The target was a DUF4347 domain-containing protein from Pleurocapsales, possibly a single domain of it. Its site combined a helical face bearing acidic and aliphatic side chains, strands with exposed backbone and nearby arginines, and loops near the N-terminus.

Target sequence: MSSFSGQFSNSKKPSIDLDNRTIVFISSHLANWDFLVQKVIPEARGIVIGSQADGIKEITEILSLSQCREIHLVSYGSPGCFYLGNSELSLNTLIRYTPELRSWFNIGFPVQNPNKKLPRISLYGCNVAAGDVGEEFINKLNRITGAEITASVNITNSNVLSYCG

Starting nanobody (VHH) sequence: QVQLVESGGGLVQPGGSLRLSCAASGFTLSGPLMYWVRQAPGKGPEWLSHMIGSAGTTKYTDSVKGRFTISRDNAKNTLYLQMNSLKPDDTAVYYCVAVRVGGKPTEYWGQGTQVTVSS

Predicted starting complex, target first:
Amino acid sequence: MSSFSGQFSNSKKPSIDLDNRTIVFISSHLANWDFLVQKVIPEARGIVIGSQADGIKEITEILSLSQCREIHLVSYGSPGCFYLGNSELSLNTLIRYTPELRSWFNIGFPVQNPNKKLPRISLYGCNVAAGDVGEEFINKLNRITGAEITASVNITNSNVLSYCG
Amino acid sequence: QVQLVESGGGLVQPGGSLRLSCAASGFTLSGPLMYWVRQAPGKGPEWLSHMIGSAGTTKYTDSVKGRFTISRDNAKNTLYLQMNSLKPDDTAVYYCVAVRVGGKPTEYWGQGTQVTVSS
């Protein structure tokens, strides 16, 4: 009887999933970006977007490695326009980025449990939701991503950053 | 054609230093995620450090924080792990991992480099 002499206890090489923690994306265009990263609470993960990066593509790639359902985007912009690295997320660009944005939370794979929380996107650091233009931008972003969108000019409204007092 | 090659391992006395290199060919190393993992004899794999995103945001496991530094040189397509204040417990095979997303996430692994810390 011939025996198989292979390595039954062979350790598998580990793989890394980014877990389901909330992710805080911080633009390095902000003067205090490095301070903000240090203030991200342990229950969340802070990630810096480089100033020359396509931030929408970068967020898309990182979210494909994660099961998180809530992200916070800290950056600059104006009504209806929010910058992520060298990318513009705005009324003028939402259609171009629709494939990326739809993939963020896998809205093509409905949750079997209807009580699961909807995905959430929080925008900080500018008045992106202001006026008719801002409202239209928020509504379209919600429609494309399937996520509840909130926005605040003031980052201190965020509960994923801790401030030393 | 896609390769990661680790180098820089070897035998070192306690308290010593080594710099591990991980050179990529056939793809761009600076994707969304790059990391170092080690596996000591008889133990499971241990994540050590990673770089995430274009800005290279870093994080370290507690056992190496302050002693090890992850870095990369995008022009040379190379990831580094500087290891200082080495201890016998750091003896392991060290692996570099790069993640790319070209449809679905793919992990690329090096073959590993042995680090032995012994007097």

All structures and changes in binding were computed, not measured. Residues were numbered sequentially along each chain, without an antibody scheme. Each variant was made by editing the best binder so far, called the baseline.

## Variant 1: positions 57, 101 and 105

Thr57 to Ser, Val101 to Pro and Pro105 to Thr together made predicted binding far weaker. In the baseline, Thr57 in CDR2 lay against target Ile47 and hydrogen-bonded to the backbone of target Val48. In CDR3, Val101 touched target Glu61, and Pro105 covered target Ser64 and Leu65. The variant could not be placed reliably, and no single edit could be blamed. The starting design remained the baseline.

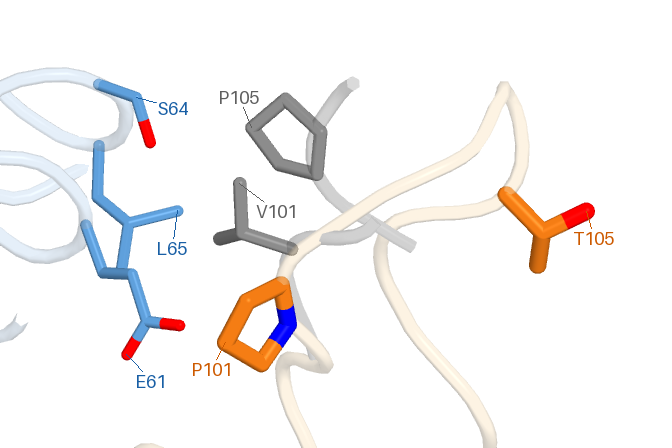
Val101 to Pro and Pro105 to Thr on the earlier pose, with old side chains gray, new ones orange and target Glu61, Ser64 and Leu65 blue. The close-ups each come from a single predicted structure, whose polar contacts are dashed; some don't hold up in repeat predictions, and the text doesn't count them.

## Variant 2: positions 55 and 105

Ala55 to Tyr with Pro105 to Arg was computed against the baseline, and the outcome was positive for binding. Ala55 in CDR2 had touched only target Val48, whereas Tyr also reached target Trp33 and Gly50. Arg105 kept the contact with target Leu65, gave up Ser64 and formed a salt bridge with target Asp17. The pose shifted, costing binder Ser54 its hydrogen bond to target Gly50. Broader aromatic packing, the charge pair or both may have helped. Both edits were carried forward.

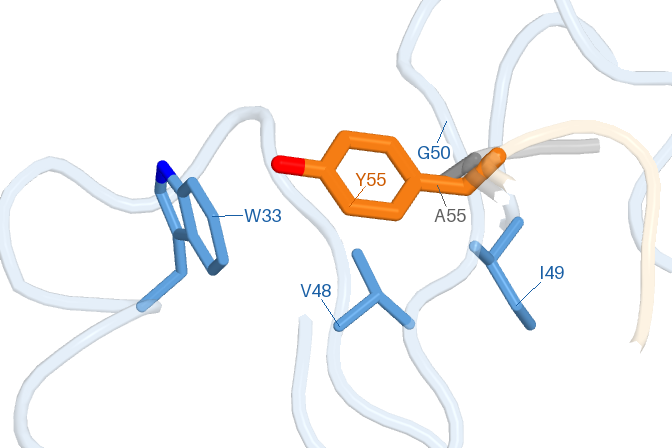
Ala55 to Tyr, with target Trp33, Val48 and Gly50.

## Variant 3: positions 52 and 107

Ile52 to Met with Glu107 to Gln left the nanobody a far weaker predicted binder. Ile52 in CDR2 had rested against target Ile47 and Ile62, while Glu107 in CDR3 only grazed target Lys13 through Ile16. Disturbing a branched side chain's hydrophobic fit was a plausible cause, but the edits were not separated and no dependable pose emerged. Neither was kept.

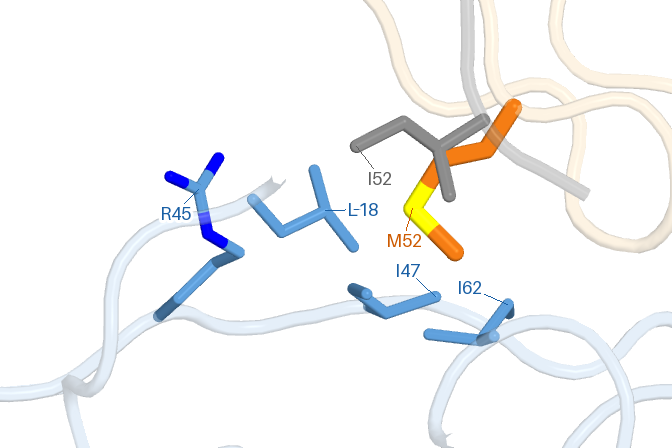
Ile52 to Met on the earlier pose, with target Leu18, Arg45, Ile47 and Ile62.

## Variant 4: position 35

Tyr35 to Phe made modelled binding much weaker. Both rings at this CDR1 position lay against target Ile16, yet removing the hydroxyl shifted the pose. Binder Pro32 lost target Glu61 and Leu65, although binder Leu33, Ile52 and Ser54 gained contacts. The local packing did not explain so large a drop. Tyr35 stayed.

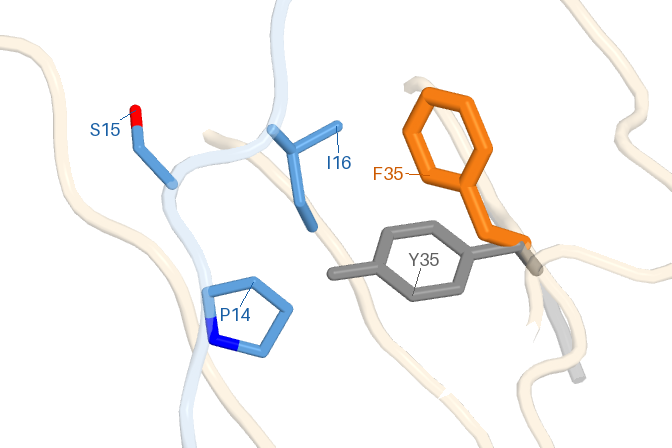
Tyr35 to Phe, with target Pro14, Ser15 and Ile16.

## Variant 5: position 59

Computed against the baseline, Lys59 to Glu came out positive for binding. The CDR2 lysine had held a positive charge close to target Arg21 and Arg45. Glu formed salt bridges with both and packed against Arg45, so the gain probably came from turning repulsion into attraction. Binder Leu33 also picked up target Leu18, and binder Thr57 settled against target Ile47. Glu59 joined the baseline.

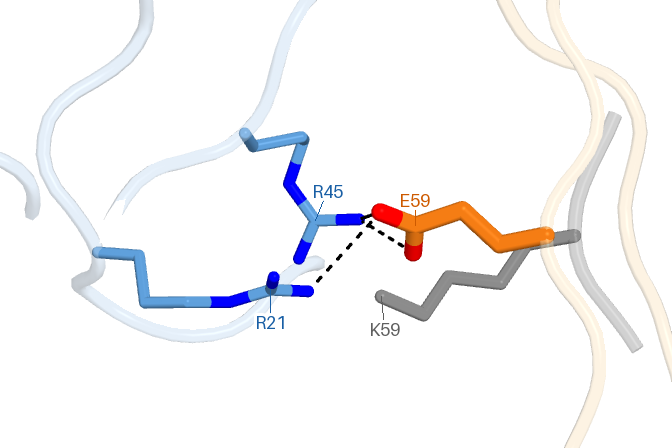
Lys59 to Glu, with target Arg21 and Arg45.

## Variant 6: positions 35, 55 and 101

Tyr35 to His, Tyr55 to Val and Val101 to Thr left a much weaker binder in the prediction. Tyr35 had contacted target Ile16, Tyr55 had spanned target Trp33, Val48 and Gly50, and Val101 had met target Glu61 and Leu65. Each edit made a packing side chain smaller or more polar, but without a trustworthy pose or separate tests their shares stayed unknown. All were dropped.

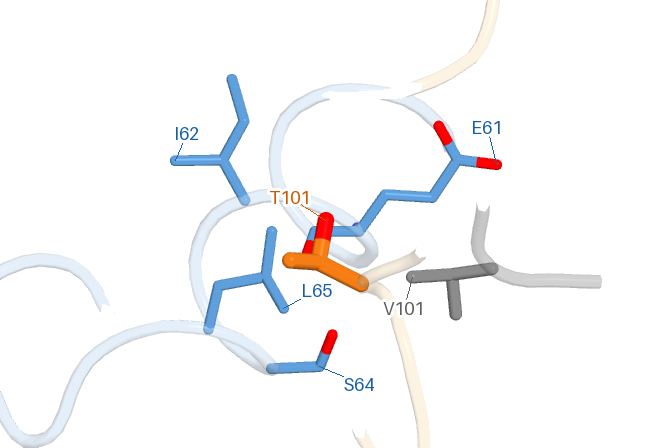
Val101 to Thr on the earlier pose, with target Glu61 and Leu65.

## Variant 7: position 50

His50 to Asp made predicted binding stronger. The CDR2 histidine had only brushed target Leu18 and Arg45. Asp formed a salt bridge with that arginine and touched target Ile16. As the pose shifted, binder Thr57 gained a backbone hydrogen bond to target Arg45, and binder Leu33 lost target Leu18. The target's basic patch apparently had room for another carboxylate. Asp50 was carried forward.

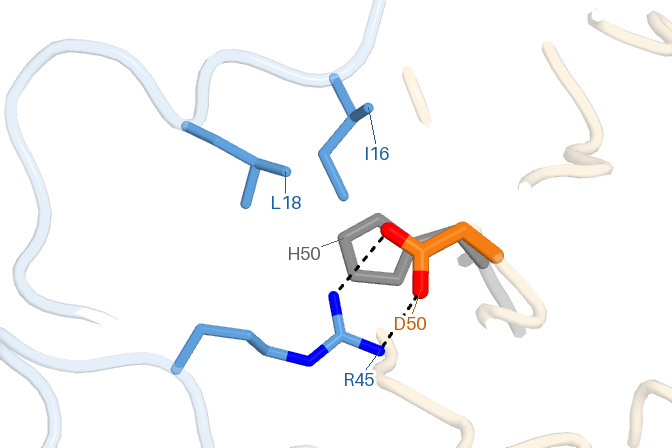
His50 to Asp, with target Ile16, Leu18 and Arg45.

## Variant 8: position 57

Thr57 to Ser was computed alone against the baseline, and the outcome was about flat for binding. Ser kept the backbone hydrogen bond to target Arg45, the contact with Ile47 and the hydrogen bond to the Val48 backbone. Threonine's methyl group thus seemed dispensable, which pointed suspicion for variant 1 toward its CDR3 edits. The baseline kept Thr57.

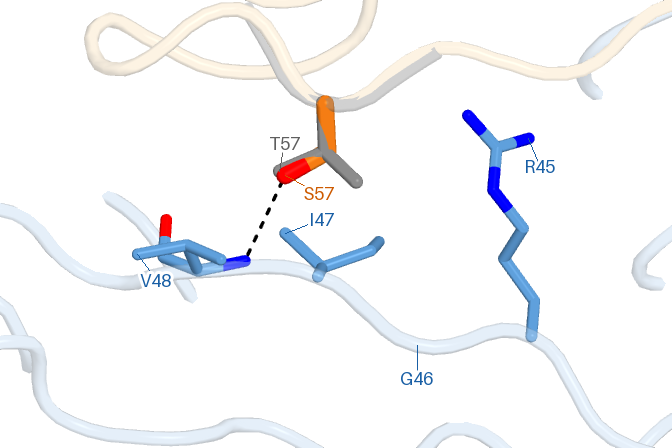
Thr57 to Ser, with target Arg45, Ile47 and Val48.

## Variant 9: position 35

Tyr35 to Val left the nanobody a weaker binder in the model. Tyr had by now been resting on target Pro14, whereas the shorter Val met target Ile16 in a shifted pose. Binder Ile52 and Glu107 gained contacts with target Leu18 and Ile16 respectively, but binder Thr57 lost its backbone bond to target Arg45. The losses may have outweighed the gains. The edit was set aside.

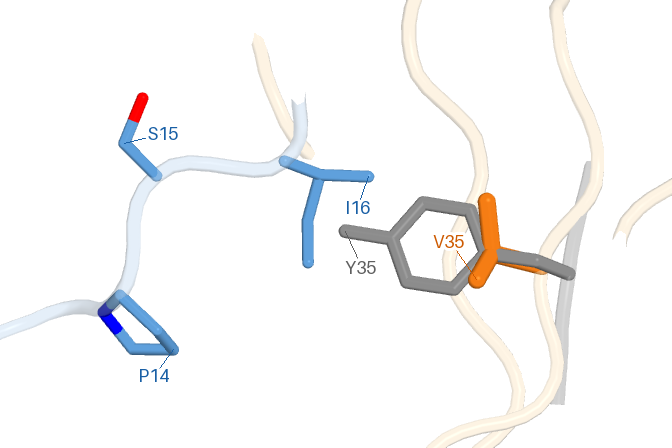
Tyr35 to Val, with target Pro14, Ser15 and Ile16.

## Variant 10: positions 55 and 57

Tyr55 to Trp with Thr57 to Leu made computed binding far weaker. Tyr55 had lain against target Trp33 and Val48, and Thr57 had been hydrogen-bonded along the target strand from Arg45 to Val48. Both edits added bulk, and Leu had no hydroxyl to offer the Val48 backbone. Either might have spoiled the fit, but no reliable pose was available to check. The baseline stood.

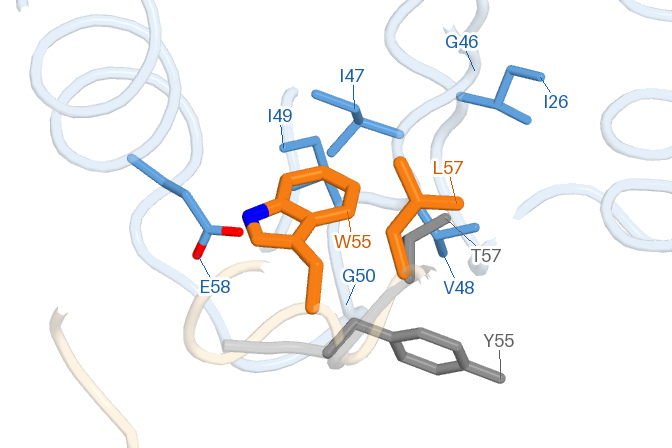
Tyr55 to Trp and Thr57 to Leu on the earlier pose, with target Ile47, Val48 and Gly50.

## Variant 11: position 105

Computed against the baseline, Arg105 to Lys was essentially flat for binding. In this baseline Arg105 leaned on target Leu65 without a steady salt bridge, and Lys did the same. Binder Ile52 additionally reached target Leu18. Either long, basic side chain seemed able to supply the packing. Arg105 stayed.

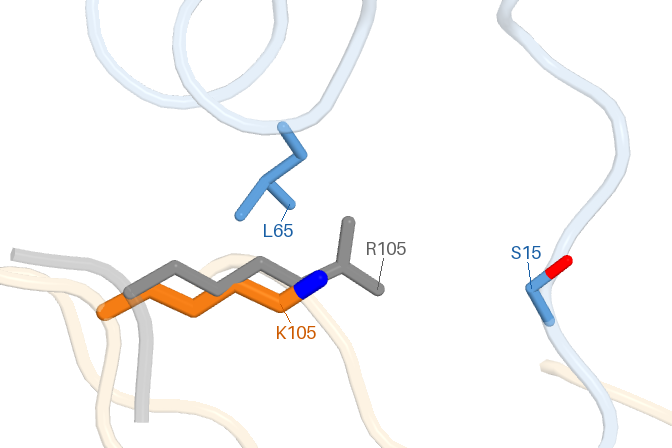
Arg105 to Lys, with target Ser15 and Leu65.

## Variant 12: positions 33, 53 and 107

Leu33 to Lys, Gly53 to Asp and Glu107 to Asp left a far weaker predicted binder. Leu33 in CDR1 had contacted target Ile16 and Leu65, Gly53 in CDR2 had skimmed target Glu58 and Ile62, and Glu107 had no stable partner. The variant gave no convincing pose. A charge among hydrophobic residues or an acid beside target Glu58 could have been responsible. None of the edits was kept.

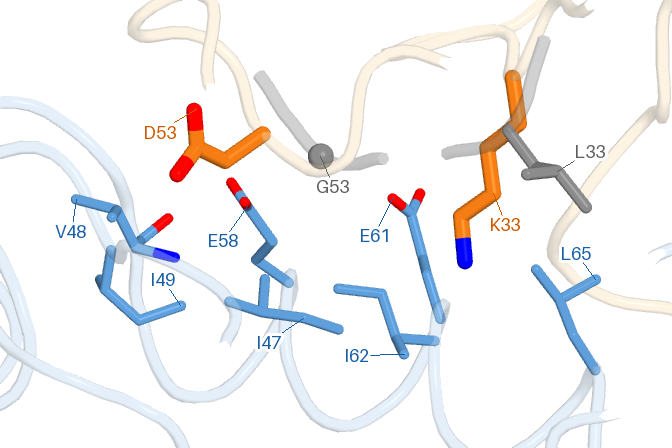
Leu33 to Lys and Gly53 to Asp on the earlier pose, with target Glu58, Glu61, Ile62 and Leu65.

## Variant 13: position 57

Thr57 to Ile made predicted binding much weaker. Thr had engaged target Arg45, Ile47 and Val48, while the Ile variant could not be placed with confidence. Since Ser was tolerated alone and the Leu-containing variant also fared poorly, the position appeared to need a small side chain with a hydroxyl for the target Val48 backbone. Thr57 stayed.

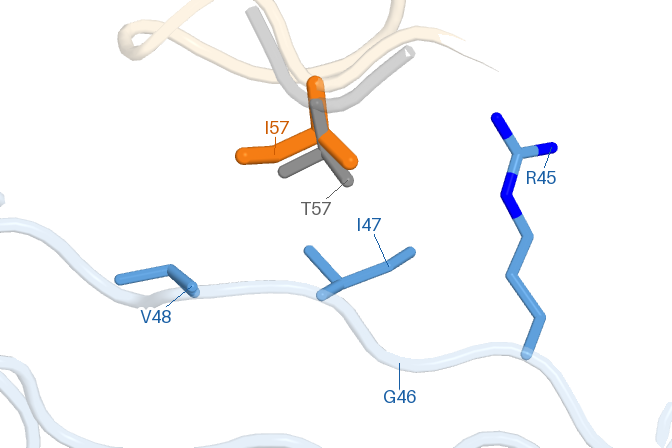
Thr57 to Ile on the earlier pose, with target Arg45, Ile47 and Val48.

## Variant 14: position 53

Gly53 to Lys was computed against the baseline, with a strongly negative outcome for binding. Gly had made only glancing contact with target Glu58 and Ile62. Lys might have paired with that glutamate, yet no credible pose resulted. Together with the Asp in variant 12, this suggested too little room for a side chain, or a loop shape that depended on glycine. The edit was dropped.

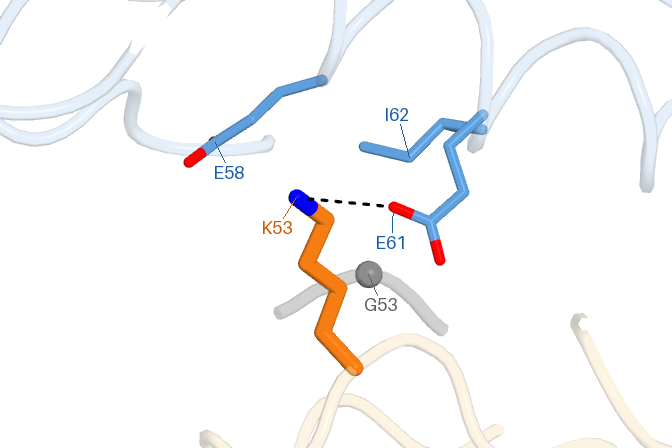
Gly53 to Lys on the earlier pose, with target Glu58, Glu61 and Ile62.

## Variant 15: positions 34, 35 and 57

Met34 to Asn, Tyr35 to Val and Thr57 to Ser left the nanobody a stronger predicted binder. Position 34 in CDR1 had no lasting target contact before or after. Val35 gave up tyrosine's contact with target Pro14 and only grazed target Ser2 and Ile16, while Ser57 preserved threonine's interactions. The pose shifted, bringing binder framework residues Val37 and Pro45 onto target Phe4, and binder Leu33 onto target Leu18.

That new packing may have produced the gain. Val35 alone had been unfavorable and Ser57 neutral, but Asn34 was never tried alone, so its effect could not be told from that of the combination. All three were carried forward.

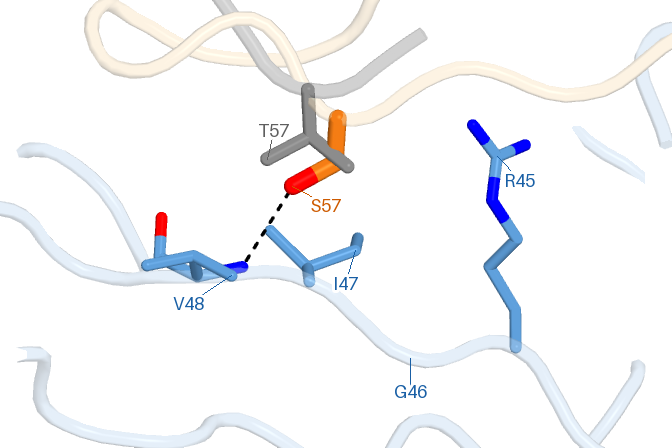
Thr57 to Ser, with target Arg45, Gly46, Ile47 and Val48.

## Variant 16: position 32

Pro32 to Lys made modelled binding far weaker. The CDR1 proline had sat against target Glu61 and Leu65, whereas Lys scarcely reached Leu65. The shifted pose added some contacts but pulled binder Leu33 off target Leu65, and binder Val37 and Pro45 off target Phe4. Proline's compact, rigid ring probably suited this helix better than a flexible charged chain. Pro32 stayed.

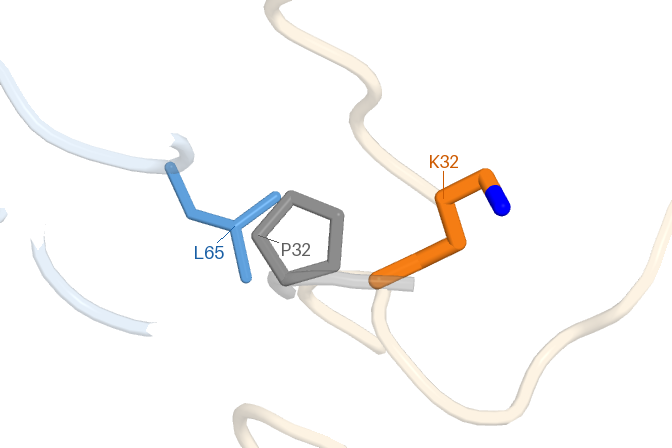
Pro32 to Lys beside target Leu65, with the old binder laid onto the new pose.

## Variant 17: position 55

Computed against the baseline, Tyr55 to His came out roughly flat for binding. His retained the packing against target Trp33 and Val48 and added Gly50, while binder Val37 gained target Phe8. A smaller aromatic ring seemed sufficient. The baseline kept Tyr55.

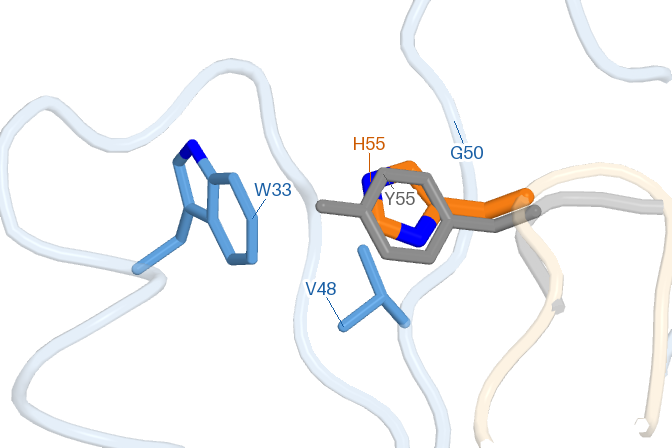
Tyr55 to His, with target Trp33, Val48 and Gly50.

## What the predictions favored

Variant 15 was the best design overall, with a confidently modelled interface and far better predicted binding than the start. It carried Met34 to Asn, Tyr35 to Val, His50 to Asp, Ala55 to Tyr, Thr57 to Ser, Lys59 to Glu and Pro105 to Arg.

Final sequence: QVQLVESGGGLVQPGGSLRLSCAASGFTLSGPLNVWVRQAPGKGPEWLSDMIGSYGSTEYTDSVKGRFTISRDNAKNTLYLQMNSLKPDDTAVYYCVAVRVGGKRTEYWGQGTQVTVSS

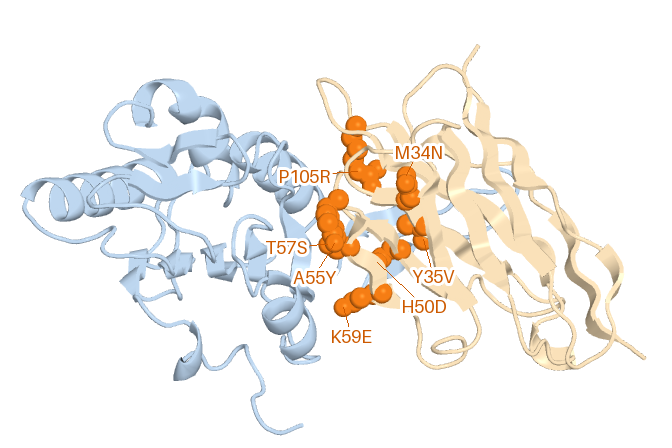
The final complex, with the target pale blue, the binder pale orange and side chains that differ from the start as orange spheres.

In CDR2, the predictions favored acids at binder positions 50 and 59, facing the target's Arg21 and Arg45 patch, and each was supported by a single edit. They favored Ser or Thr at 57 for the target Val48 backbone, and Gly at 53. Tyr and His served about equally at 55, against target Trp33 and Val48. Binder Ile52 bridged target Ile47 and Ile62, and binder Ser54, never edited, hydrogen-bonded to target Glu58.

Around target Leu65, the favored design supplied nonpolar packing from binder Pro32, Leu33, Val99 and Val101, with Arg or Lys acceptable at 105. Binder framework residues Val37, Pro45 and Trp109 covered the target's N-terminal region around Phe4 and Phe8. Binder position 35 depended on context, with Val favored over Tyr only alongside Asn34 and Ser57.

The predictions argued against Lys at binder positions 32, 53 and 59, a bulky nonpolar side chain at 57, and swapping Tyr35 for Phe or Val on its own. They favored complementary charge at the target's arginines, but compact side chains at 32 and 53 against its helix, even with glutamates close by.